The target was a cytidyltransferase-like domain-containing protein from Candidatus Uhrbacteria: MTRRVLIFGTFDGFDAGHQFVIAEAAKKGSDLVVAVARDTHVQTLKKKNPKNTQEVRAKRVSEDPHVSQVVLSDETLGTYQILDEINPDVIALGFDQDALKTDITQWMHMHNRSIPIETLSYFPE

The starting design was a 64-residue minibinder: SRVLFIAKHFVVDGKRYRVILRPDGDRAHIVRIPDLGAGRRLPLPEPIPVATDDDVRAAIRAAR

The predicted pose of the binder on its target:
């Protein structure tokens, strides 16, 4: 049975750390969906412009053989319509995504949703 | 829709191909087929519009 994994990230400048995260997420299920942060939200969340546009970042992610789909994150931060649209079996988050983990957990509680969240391993050098 | 790229697999003459598609309504565009050599794109320089899985298989046959 196919298990759908959803991960979130900016994926700007696609490096070995990004490749590691994708490979680790793929171990959790064969249907890996990657949500790429929108350009406007990268500016809001990270206080700087991305080096590459969301389409360029998404295209590079799509080239990884573990990836089944690349989608854009929600148009409005905090709405999590992506969870209803993608309907993942598991959400995988980096250990450095605590704010996102808290926000998704609160949203799921408020909306009577219960999707497992699993923490991805830290990238070893 | 929010979907920018989909990776799908097709079998043509017994060989499996990974195809990267950009959805566009009820159609799509082939962006890349890695199995046709070292990352070569189809089409060059433009993506190939397709409406059905058979269109994708035909594009693979034409490119080999």
């Amino acid at each position: 049975m196919t298990r759908r994994v959803l991960i979130f990230g900016t994926f700007d400048g696609f490096d070995a750390g990004h490749q590691f995260v994708i490979a680790e997420a793929a171990k959790k299920g064969s249907d890996l969906v990657v949500a790429v942060a929108r350009d406007t939200h990268v500016q809001t969340l990270k206080k700087k412009n991305p080096k590459n546009t969301q389409e360029v970042r998404a295209k590079r992610v799509s080239e990884d053989p573990h990836v089944s789909q690349v989608v854009l994150s929600d148009e409005t931060l905090g709405t999590y319509q992506i969870l209803d649209e993608i309907n993942p079996d598991v959400i995988a988050l980096g250990f450095d995504q605590d704010a996102l983990k808290t926000d998704i957990t609160q949203w799921m509680h408020m909306h009577n949703r219960s999707i497992p969240i699993e923490t991805l391993s830290y990238f070893p050098e | 829709s929010r979907v920018l790229f989909i990776a799908k697999h097709f079998v043509v003459d017994g060989k499996r191909y990974r195809v990267i598609l950009r959805p566009d309504g009820d159609r799509a565009h082939i962006v890349r087929i890695p199995d046709l050599g070292a990352g070569r794109r189809l089409p060059l320089p433009e993506p190939i519009p397709v409406a059905t899985d058979d269109d994708v298989r035909a594009a693979i046959r034409a490119a080999r």

The site comprised a target helix bearing A58, K59, S62 and E63, the following loop and strand (D64 to L72), and nearby D74, I82 and E85. The binder's N-terminal segment paired with that strand, while its second and third strands faced the helix. All structures and binding effects described here were computed, not measured.

## Trial 1: positions 6 and 41

With I6->Q and R41->Q, the binder was predicted to grip the target about as tightly as the starting design, which remained the current lead. Isoleucine and glutamine at 6 both merely grazed target S68 and Q69, and neither residue at 41 made a lasting contact, so there was probably little to lose.

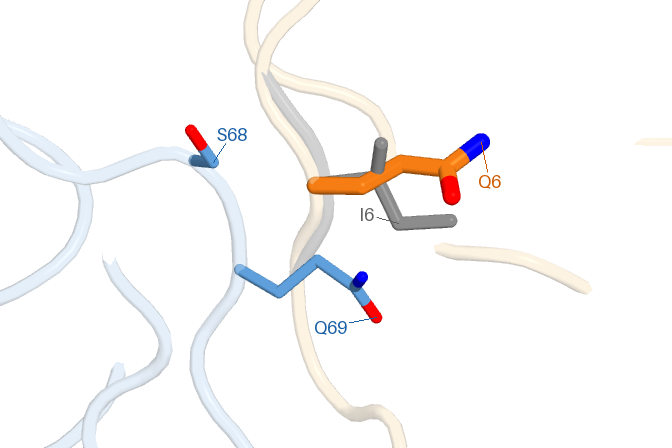
I6->Q beside target S68 and Q69, with the old side chain gray, the new one orange and target residues blue. Dashes in these pictures mark polar contacts in a single prediction; a bond that most other predictions lack is treated as absent in the text.

## Trial 2: position 7

The A7->E variant's predicted affinity decreased sharply. A7 had rested against target S68 and shared a backbone hydrogen bond with it, whereas the variant could not be placed reliably. A long, charged side chain may fit poorly where the backbones meet.

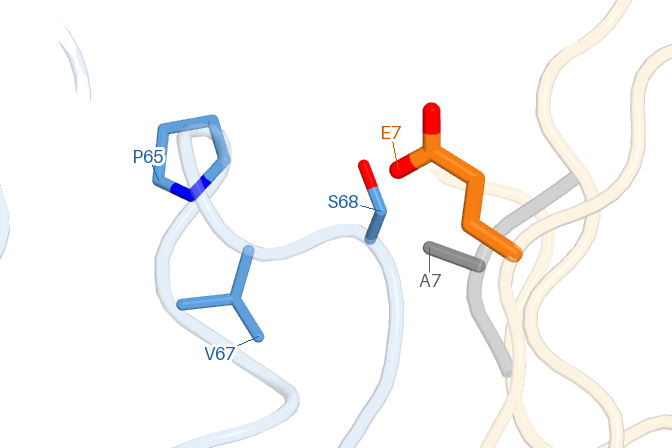
A7->E with target P65, V67 and S68.

## Trial 3: position 18

Modelled binding after R18->M deteriorated greatly, and no dependable complex emerged. R18 had lain against target P65 and hydrogen-bonded to the backbone of S62, D64 and V67. Arginine can donate to several carbonyl oxygens where a helix ends, which methionine's side chain cannot do.

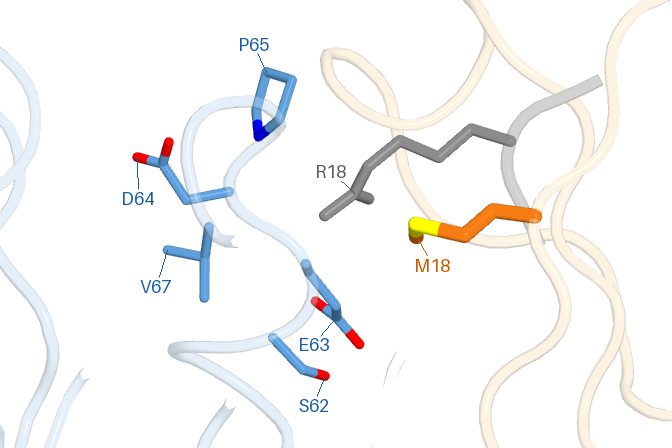
R18->M, overlaid on the earlier design's pose, with target S62 to P65 and V67.

## Trial 4: position 31

With V31->W, predicted binding went down. Valine had nestled against target K59, but tryptophan found no stable contact, and binder L4 lost touch with target A58. The bulky ring may have disturbed the fit along the helix.

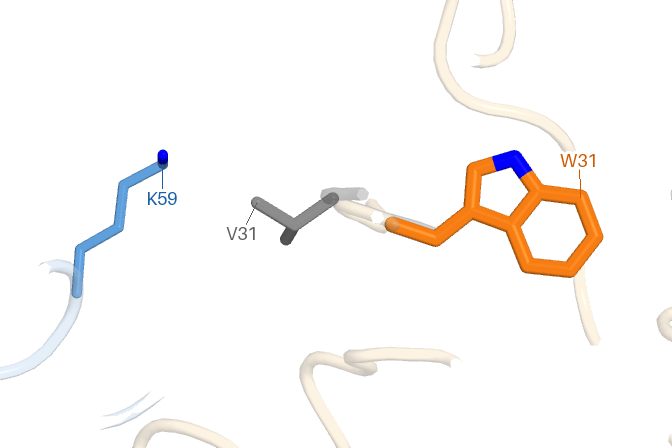
V31->W near target K59.

## Trial 5: positions 7 and 18

Once A7->K and R18->Y were made, the binder was expected to hold the target far more loosely. K7 kept the contacts with target S68 and added a hydrogen bond to the P65 backbone. Y18, however, made no lasting contact, and binder L4 left target A58. Losing arginine's hydrogen bonds was the likelier cause, though the pair was not separated.

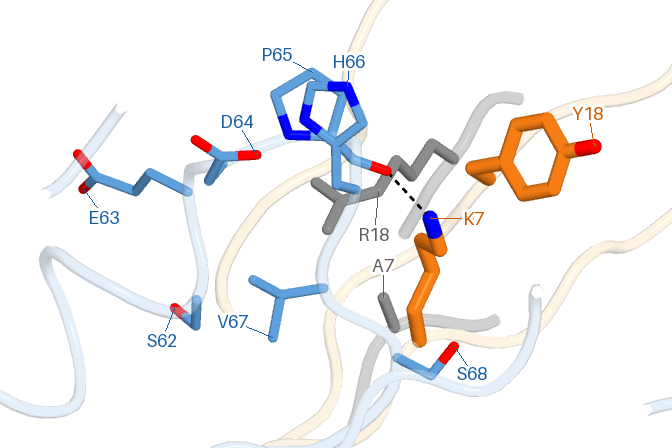
A7->K and R18->Y with target S62 through S68.

## Trial 6: positions 29 and 34

Predicted affinity increased with H29->N and P34->F, and this variant became the current lead. Position 29 stayed out of contact, while F34 reached target E63, which proline had not. Binder R32 also formed a salt bridge with E63, albeit near the like-charged target K59, and binder F5 lost side-chain contact with target V70. Fuller coverage of E63 plausibly helped, but neither substitution was tested alone.

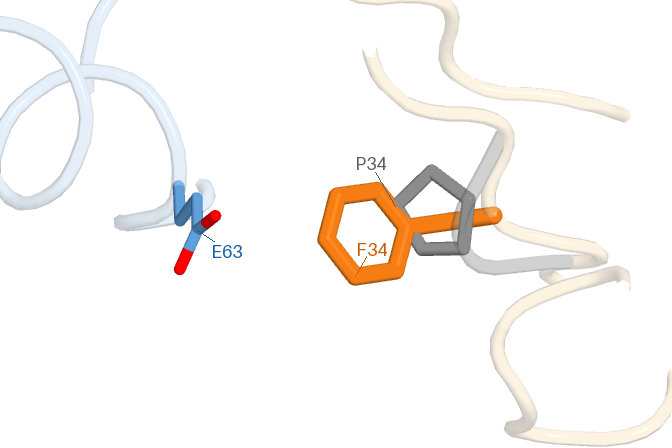
P34->F beside target E63.

## Trial 7: position 5

Computed binding deteriorated greatly after F5->L. Like phenylalanine, leucine touched target A58, K59 and S62 and kept the backbone hydrogen bond with V70, so the contacts did not explain the loss. Perhaps a broad, flat ring filled the space against the helix better.

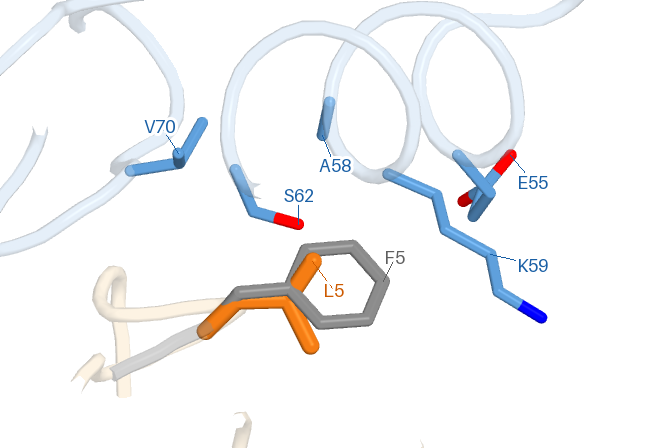
F5->L with target E55, A58, K59, S62 and V70.

## Trial 8: position 20

I20->S sent predicted binding down steeply. Isoleucine had covered target S62 and E63, whereas serine only brushed S62. Binder R32 still touched E63 but lost its salt bridge, and binder V31 parted from target K59. The larger nonpolar side chain probably both buried helix surface and supported neighbouring contacts.

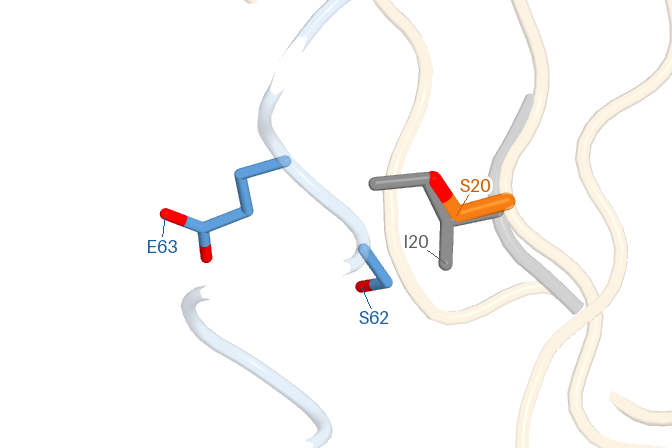
I20->S with target S62 and E63.

## Trial 9: position 5

With F5->V, the modelled grip was far looser than the current lead's, and the binder's placement became uncertain. Valine is hydrophobic and suits strands, but was probably too short to replace the ring against target A58, K59 and S62.

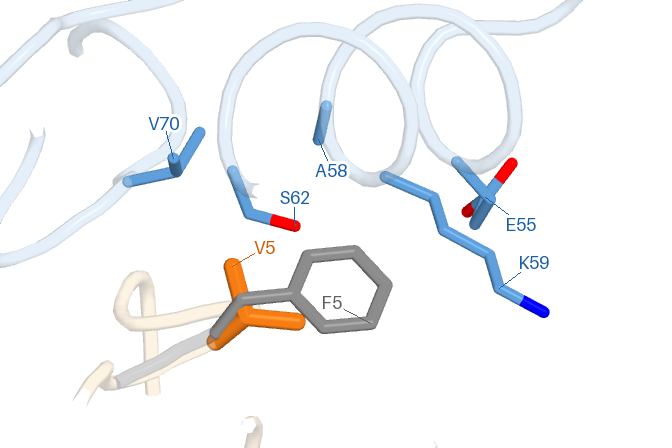
F5->V with target E55, A58, K59, S62 and V70.

## Trial 10: positions 2 and 31

The variant carrying R2->I and V31->Y showed a large decrease in predicted affinity. I2 still touched target V71 and I82 and paired with L72, but lost the salt bridges to D74 and E85 and arginine's extra hydrogen bond to the L72 backbone. Y31 retained valine's contact with target K59. The lost polar bonds offered one explanation, although tyrosine's bulk could also have mattered.

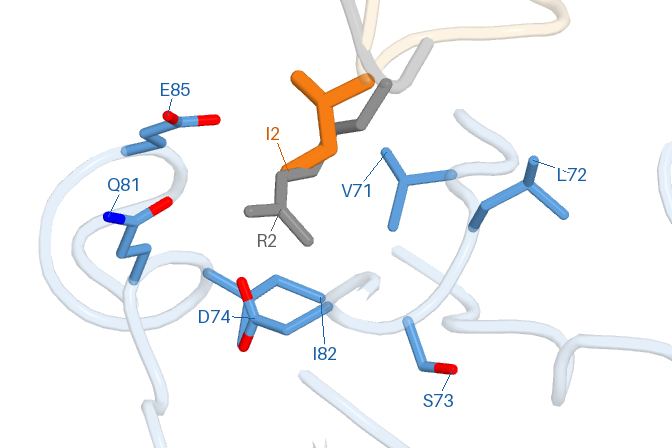
R2->I with target V71 to D74, Q81, I82 and E85.

## Trial 11: positions 5 and 18

After F5->L and R18->K, predicted binding deteriorated severely, with no trustworthy structure of the complex. Lysine kept the positive charge but lacks arginine's flat array of hydrogen-bond donors, which had engaged target S62, D64 and V67. Because F5->L was already costly alone, lysine's own effect remained unclear.

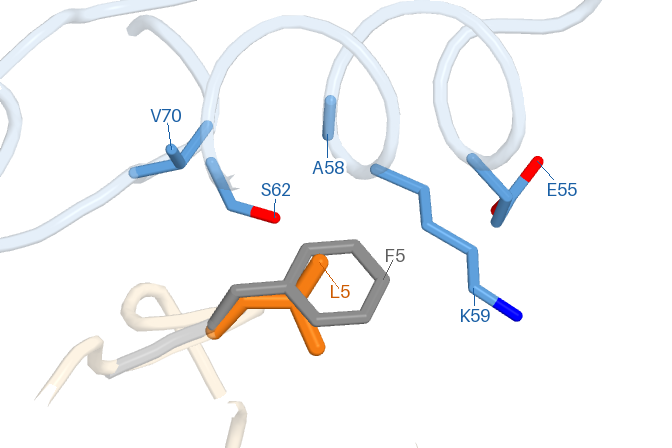
F5->L with target E55, A58, K59, S62 and V70.

## Trial 12: position 5

When F5->E was made, computed binding dropped a long way, and the binder found no convincing position. Glutamate would put a charge where the ring had covered target A58, and nearby K59 apparently offered too little compensation.

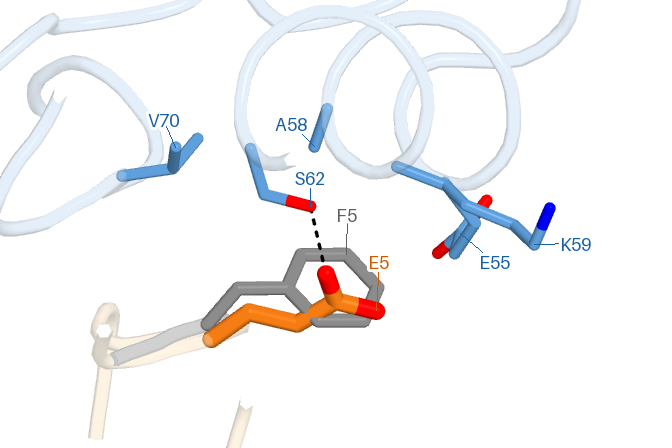
F5->E with target E55, A58, K59, S62 and V70.

## Trial 13: positions 18 and 20

With R18->L and I20->Q, the binder was predicted to grip far more loosely and could not be placed with confidence. Leucine's side chain cannot hydrogen-bond to the target backbone, and glutamine made the residue facing target S62 and E63 polar. Either could have been responsible.

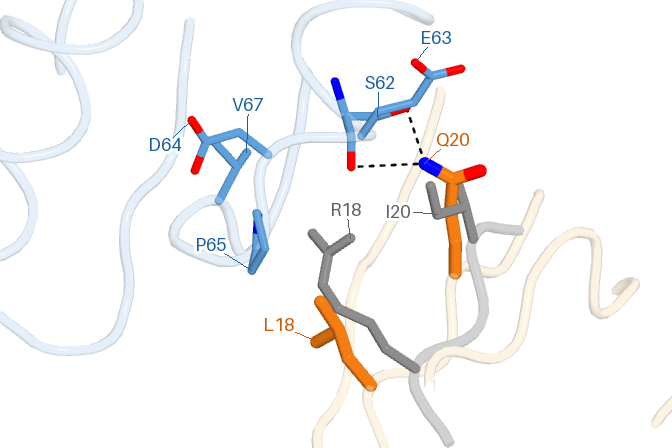
R18->L and I20->Q with target S62 to P65 and V67.

## Trial 14: position 32

The R32->T variant's predicted affinity increased, and it became the current lead. Arginine had bridged to target E63 at the price of sitting near positively charged K59, whereas neutral threonine hydrogen-bonded to K59. Turning a repulsion into a bond probably helped, but the relief was partial: binder R41 took over both the E63 salt bridge and the proximity to K59. Binder R2 also settled against target E85.

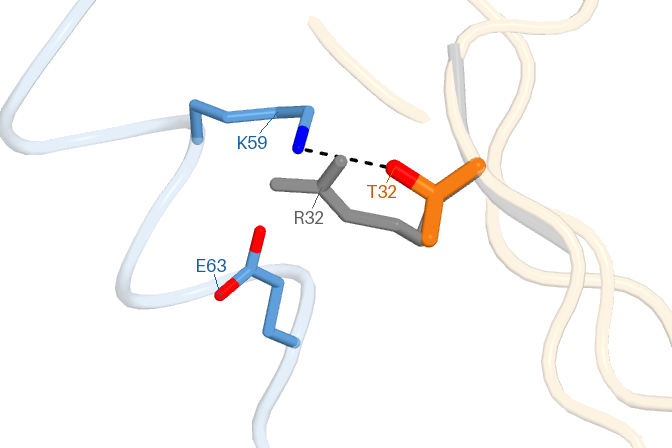
R32->T with target K59 and E63.

## Trial 15: position 2

Modelled binding deteriorated after R2->I alone. Isoleucine kept contact with target V71, I82 and E85 and the backbone pairing with L72, but gave up the salt bridges to D74 and E85 and the additional L72 hydrogen bond. Binder L4 also slipped off target A58. Nonpolar contact apparently could not replace a positive charge beside these acidic residues.

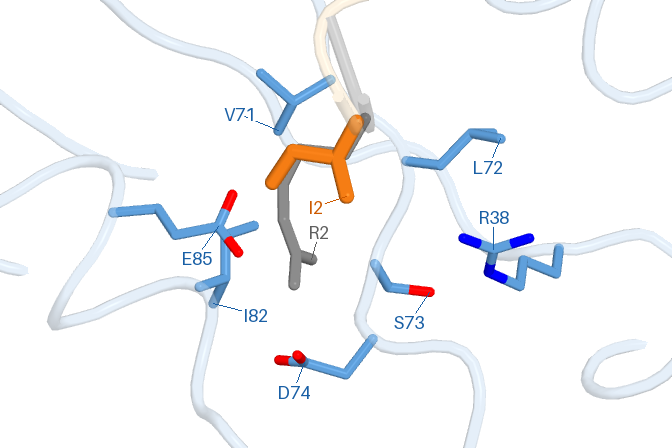
R2->I with target R38, V71 to D74, I82 and E85.

## Trial 16: positions 5 and 18

With F5->L and R18->H, predicted binding went down sharply. L5 kept most of the ring's contacts but missed target E55, which F5 reached in the current lead. H18 touched target E63 and P65 and hydrogen-bonded to the S62 backbone, but no longer to D64 or V67. Binder H9 gained a hydrogen bond to the P65 backbone, while binder V31 lost target K59. Both substitutions may have contributed.

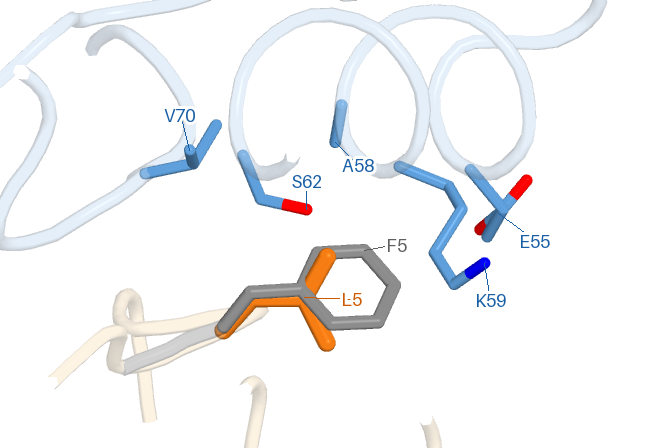
F5->L with target E55, A58, K59, S62 and V70.

## The final design

The best design came from trial 14 and carried H29->N, R32->T and P34->F: SRVLFIAKHFVVDGKRYRVILRPDGDRANIVTIFDLGAGRRLPLPEPIPVATDDDVRAAIRAAR

It was predicted to bind far better than the starting design, with a confidently modelled interface that also included a salt bridge from binder R22 to target E55.

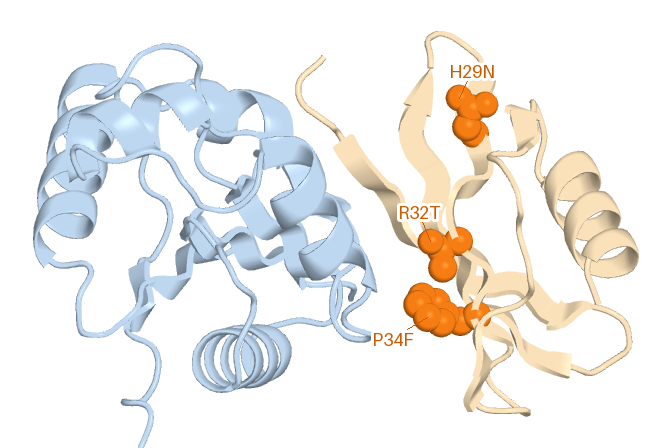
The final complex, with the target pale blue, the binder pale orange and side chains that differ from the start as orange spheres.

## What the target wants

The predictions favored a binder whose residues 2, 4, 5 and 7 paired backbones with target L72, V70 and S68. On that frame, they favored arginine at 2 for target D74 and E85, phenylalanine at 5 against A58, K59 and S62, arginine at 18 for the backbone at the helix end, and nonpolar isoleucine at 20 over S62 and E63. Small residues suited 7 and 31. Neutral threonine at 32 suited target K59, and phenylalanine at 34, introduced together with N29, added contact with E63.

The predictions argued against smaller or charged residues at binder position 5, glutamate at 7, serine at 20, tryptophan at 31 and losing the charge at 2. Every variant lacking R18 fared far worse, although only methionine was tested alone.